# Recognition of the sulfurtransferase TusE by a nanobody

Target, bacterial TusE: MAQLKVGDFSLDLDEDGFIQQPEKWDKNVALALAETEGVNELSEKHWKLVNYLREYYQKFGVAPMIRKVCKDTNMKLNEIYELFPSGPAKGACKVAGLPKPTGCV

Starting nanobody, numbered sequentially along the chain: EVQLVESGGGVVQPGGSLRLSCAASGSIGRIDVMAWYRQAPGKQRELVALIDDDDDILSADSVKGRFTISRVNAKDTVYLQMNSLRPEDTALYYCYMYYEYGGFAYAYWGQGTLVTVSS

All structures and binding effects described here came from computation rather than measurement.

## CDR2 and the target's L77–E82 helix

The first candidate, L58Y, was predicted to leave binding about the same. In CDR2, leucine had packed against target Y81 and E82, whereas tyrosine kept only E82. Meanwhile, binder L47 met target Y81 and P85, and the backbone of binder I57 hydrogen-bonded to target N78. Gains and loss apparently balanced, and the starting design remained the running best.

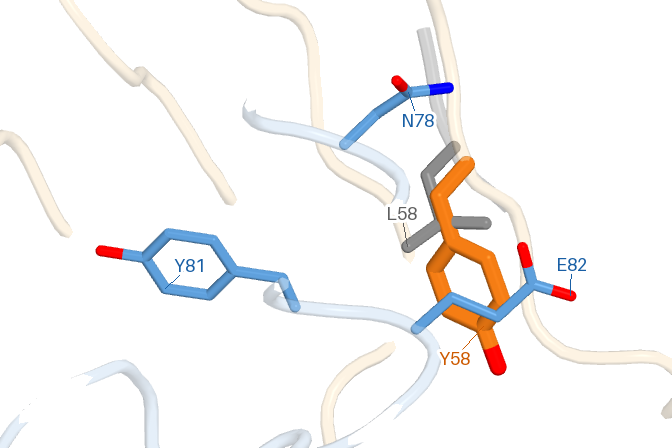
Binder L58Y beside target N78, Y81 and E82, with the old side chain gray, the new one orange and target residues blue. Dashes in these pictures mark polar contacts in a single prediction; only those that persist from model to model count as bonds in the text.

D52S/Y106I/A107S made no appreciable difference to predicted binding and was set aside. The CDR2 aspartate had rested on target L77, while the smaller serine only grazed L77 and N78. Both CDR3 positions had faint contact with the target's G103–V105 tail before and after, which may explain their tolerance.

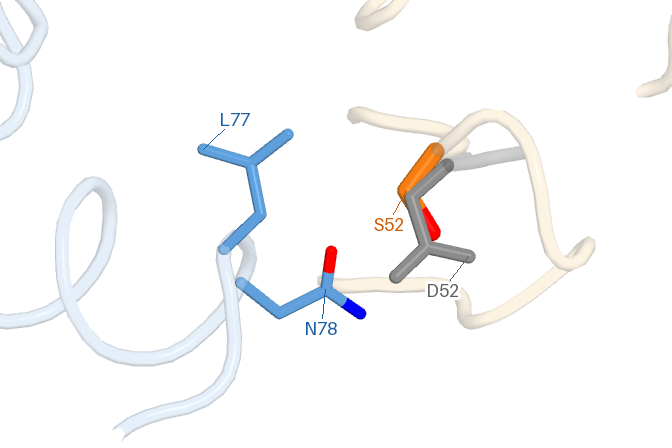
Binder D52S with target L77 and N78.

## The binding loops and the target's M65–R67 stretch

D32V/Y96I/A105V was predicted to impair binding severely. No reliable binding arrangement emerged, so only the old contacts could be read. Binder D32, in CDR1, had formed a salt bridge with target R67, and Y96, in CDR3, had both packed against and hydrogen-bonded to target Y81. Valine and isoleucine can make neither polar interaction. Binder A105 had lain lightly against target M65, G103 and C104. The three effects could not be separated.

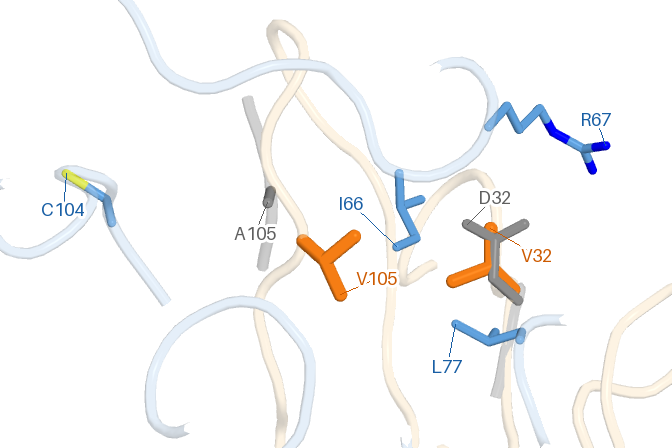
Binder A105V and D32V with target I66, R67, L77 and C104.

With Y98R/E100V/F104H, all in CDR3, predicted binding again fell steeply, and the complex could not be modelled with confidence. Binder Y98 had packed on target I66 and P88, a nonpolar patch probably ill suited to arginine. E100 had lain against target M65 and I66 and hydrogen-bonded to the I66 backbone, which a valine side chain cannot do. F104 had only brushed target M65 and T102.

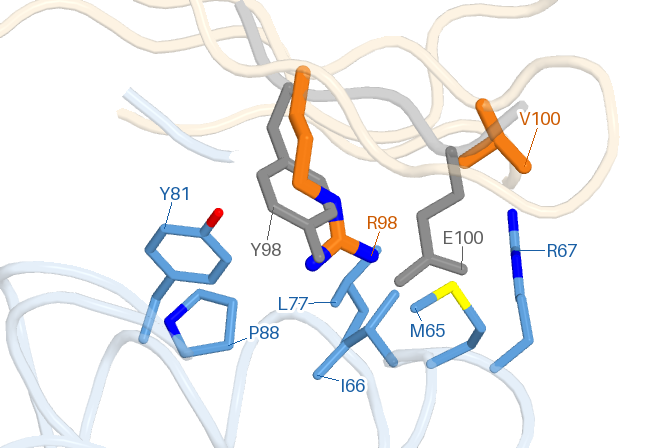
Binder Y98R and E100V, superimposed on the earlier design's pose, with target M65, I66, R67, L77, Y81 and P88.

## The surface around target N78 and Y81

D52T/L58Y/Y106F was predicted to improve binding and became the running best. Binder T52 packed against both target L77 and N78, where aspartate had packed on L77 alone, and binder D56 also met N78. Y58 again kept target E82 while binder L47 engaged Y81 and P85. F106 made no consistent contact. Since L58Y alone had been neutral, threonine's methyl group was a plausible contributor, although its effect was not isolated.

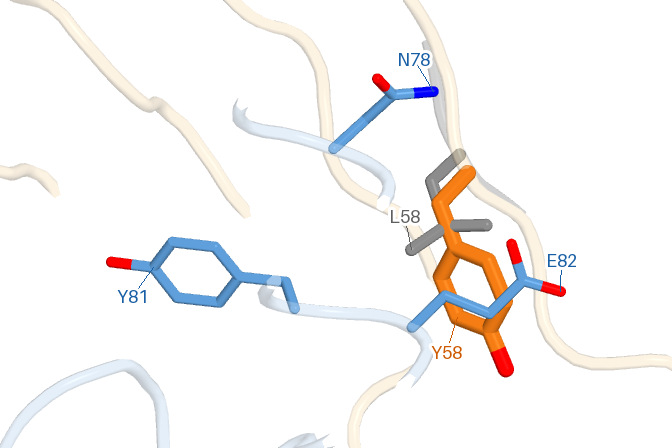
Binder L58Y with target N78, Y81 and E82.

A large predicted loss of binding followed T52S/Y96G/F104L, which gave no dependable model of the complex. Serine lacked the methyl group of binder T52, beside target L77 and N78, and leucine replaced a ring that had only skimmed target M65. Glycine at binder position 96 removed both the ring and the hydroxyl that served target Y81, making it the likeliest cause.

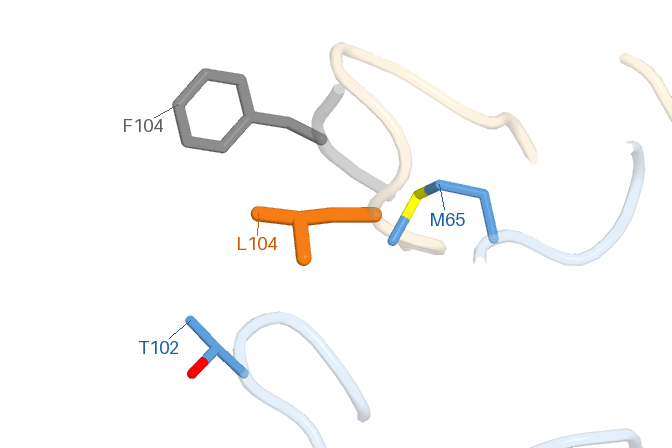
Binder F104L, overlaid on the earlier design's pose, with target M65 and T102.

L50Q/Y58N/A105L was also predicted to impair binding greatly, leaving the nanobody's placement uncertain. Binder L50 had packed against target N78 and Y81, and Y58 against E82, so polar amides replaced two largely nonpolar packing surfaces in CDR2. Leucine also added bulk at binder position 105, near target M65 and G103. Any of these could have contributed.

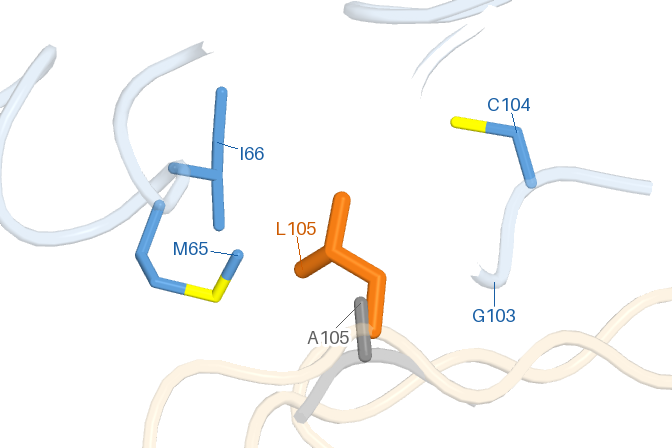
Binder A105L, placed on the earlier design's pose, with target M65, I66, G103 and C104.

## CDR1, CDR2 and the target's C-terminal tail

R30K/V33A/D53I improved predicted binding and was carried forward as the running best. In CDR1, position 30 had no stable contact either way, and A33 kept target Y81 but gave up L77. In CDR2, I53 only grazed target R67, with which aspartate had formed a salt bridge. Binder Y98 also lost target I66.

The gains lay elsewhere: binder D56 met target K76, F104 packed on target T102, and the A105 backbone hydrogen-bonded to that of T102. The substitutions may together have let the nanobody settle closer to the target's tail.

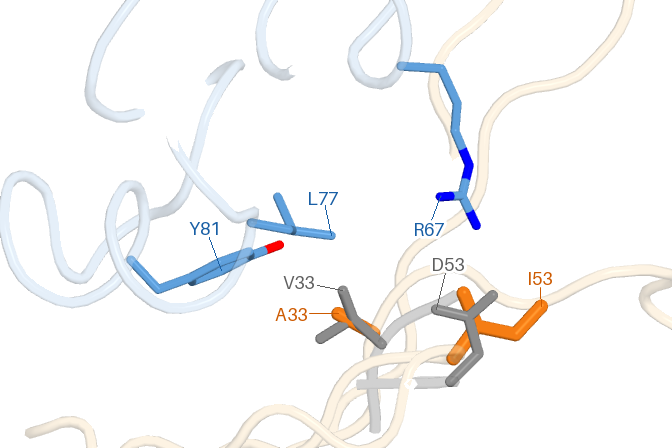
Binder V33A and D53I with target R67, L77 and Y81.

For A33G/D54T/A105P, the prediction was much weaker binding, with no trustworthy arrangement of the partners. Glycine removed the methyl group with which binder A33 had touched target Y81, while D54 had held no steady contact. The backbone of binder A105 had hydrogen-bonded to those of target T102 and C104. Proline lacks an amide hydrogen and restricts the chain, so it may have broken this pairing.

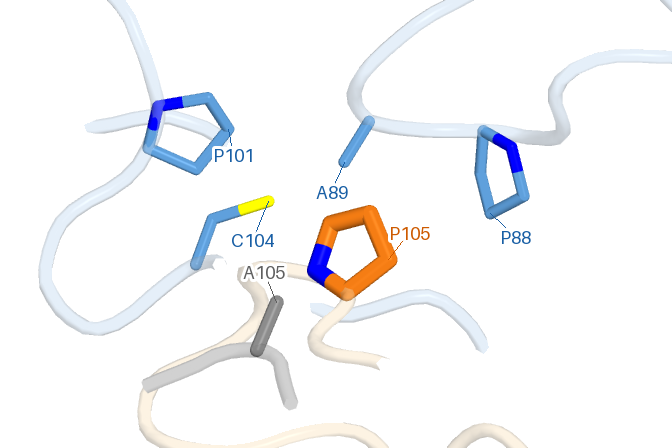
Binder A105P, superimposed on the earlier design's pose, with target P88, A89, P101 and C104.

A105M alone was predicted to impair binding severely. No convincing complex was obtained, although methionine can make the same backbone hydrogen bonds that alanine had made with target T102 and C104. Size was therefore the probable problem: close backbone pairing may leave little room for a side chain. This also fitted the earlier candidates with valine, leucine or proline here.

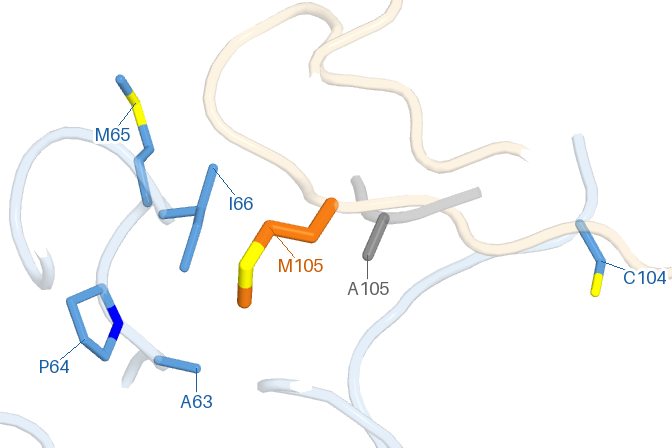
Binder A105M with target A63, P64, M65, I66 and C104.

L50I/D56T/A105Q brought a large drop in predicted binding. Binder I50 kept target Y81 but lost N78, and the uncharged T56 kept N78 but lost aspartate's packing and salt bridge with target K76. Q105 retained the backbone bond to target T102 but not to C104, again suggesting crowding. Binder A33 also left target Y81. New contacts, from binder Y98 to target I66 and a salt bridge from E100 to target R67, evidently did not compensate.

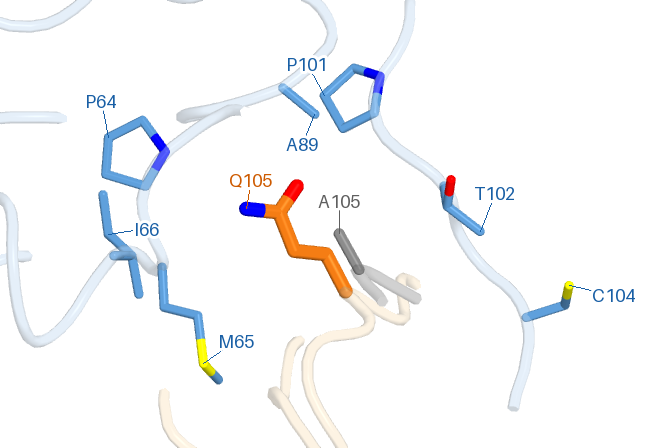
Binder A105Q with target P64, M65, I66, A89, P101, T102 and C104.

## Loop contacts with target I66, L77 and Y81

T52S/I53L/Y96H was predicted to impair binding greatly. Binder S52 barely reached target L77, and L53 lost the faint contact with R67. H96 made no steady contact, so tyrosine's packing and hydrogen bond with target Y81 both disappeared. Binder Y98 regained target I66, but L47 lost P85 and A105 lost its bond to C104. Every candidate replacing Y96 had fared badly, which suggested a need for tyrosine, though none changed it alone.

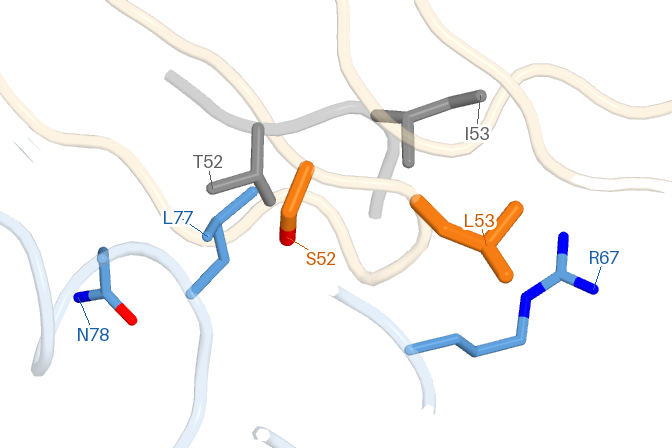
Binder T52S and I53L with target R67, L77 and N78.

The single substitution E100L sharply weakened predicted binding, and the binding geometry became uncertain. Leucine could in principle pack on target M65 and I66 as glutamate had, but its side chain could not hydrogen-bond to the I66 backbone. That bond, perhaps helped by the nearby positive charge of target R67, seemed to matter more than added hydrophobicity.

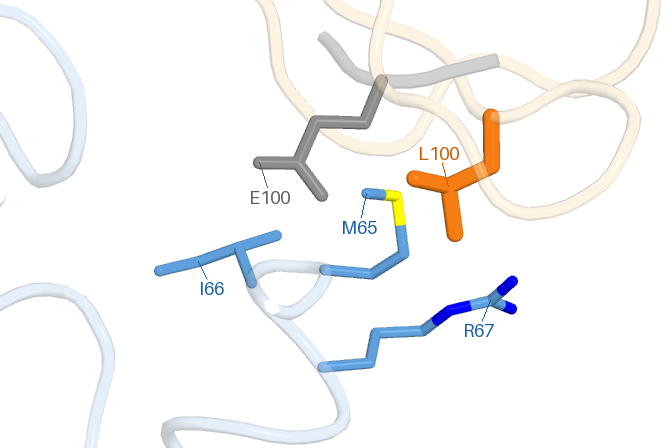
Binder E100L with target M65, I66 and R67.

A33I/D54N/I57T was predicted to impair binding, though less drastically. Binder I33 reached target L77 as well as Y81, N54 made no stable contact, and T57 kept the backbone bond to target N78. Binder Y98 gained target I66, and E100 gained packing and a backbone hydrogen bond with R67. However, D56 lost its packing on target K76, Y98 lost P88 and F104 lost T102. Extra bulk at position 33 may have shifted the nanobody, partly undoing the earlier rearrangement.

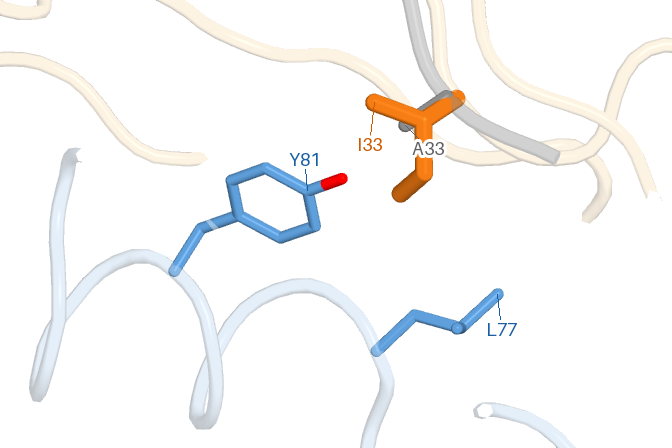
Binder A33I with target L77 and Y81.

## The target's tail and helix face

F104G was predicted to improve binding, making this candidate the running best. Phenylalanine had packed on target T102 and G103, which glycine scarcely touched. In exchange, the backbone of binder G103 hydrogen-bonded to target T102, and binder F106 packed on target G103 and C104. Losing the ring and gaining flexibility probably let CDR3 lie more closely along the tail.

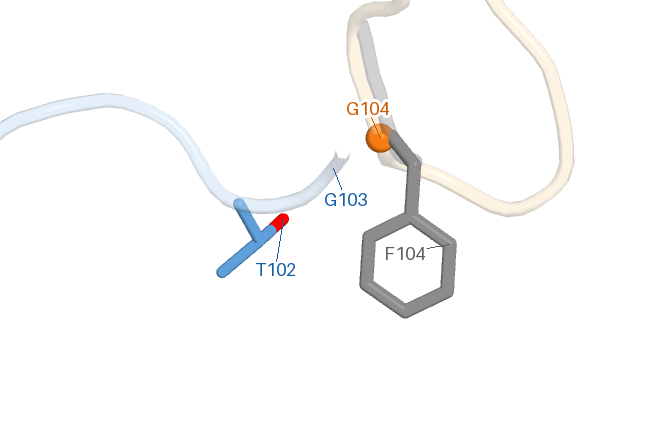
Binder F104G with target T102 and G103.

L50F was predicted to impair binding severely and yielded no credible complex. Binder L50 had fitted against target N78 and Y81, where a rigid ring may have been too large. Candidates with glutamine or isoleucine here had also fared badly, albeit alongside other substitutions, suggesting that leucine's shape mattered as well as its hydrophobicity.

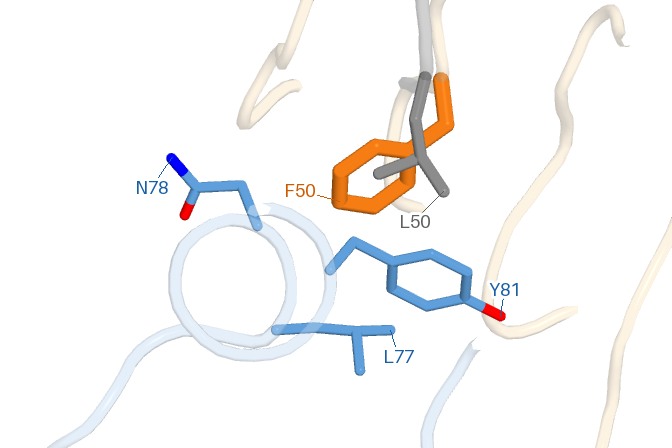
Binder L50F with target L77, N78 and Y81.

## The assembled interface

The best design overall carried R30K/V33A/D52T/D53I/L58Y/F104G/Y106F. It was predicted to bind far better than the starting nanobody, through a confidently modelled interface.

Its sequence: EVQLVESGGGVVQPGGSLRLSCAASGSIGKIDAMAWYRQAPGKQRELVALITIDDDIYSADSVKGRFTISRVNAKDTVYLQMNSLRPEDTALYYCYMYYEYGGGAFAYWGQGTLVTVSS

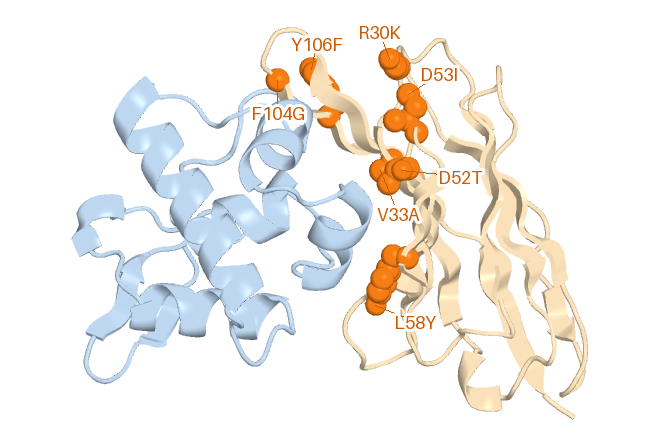
The whole final complex, with the target pale blue, the binder pale orange and side chains that differ from the start as orange spheres.

The predictions favored surrounding target Y81 with binder Y96, for its ring and hydroxyl, leucines at 47 and 50, and a small A33. Along the same helix, binder T52 covered target L77 and N78, and Y58 covered E82. Acidic side chains suited the target's basic residues, with binder D56 paired to K76 and, in the final model, D54 to R67. Binder E100 bonded to the target's I66 backbone, Y98 packed on P88, and framework Y37 and Q44 bonded to the backbones of target P85 and T36.

Along the target's tail, the predictions favored close backbone pairing, with glycine at binder position 104, alanine at 105 and packing from F106 and A107. They argued most directly against extra bulk at binder positions 50 and 105 and a nonpolar residue at 100, and less directly against replacing Y96.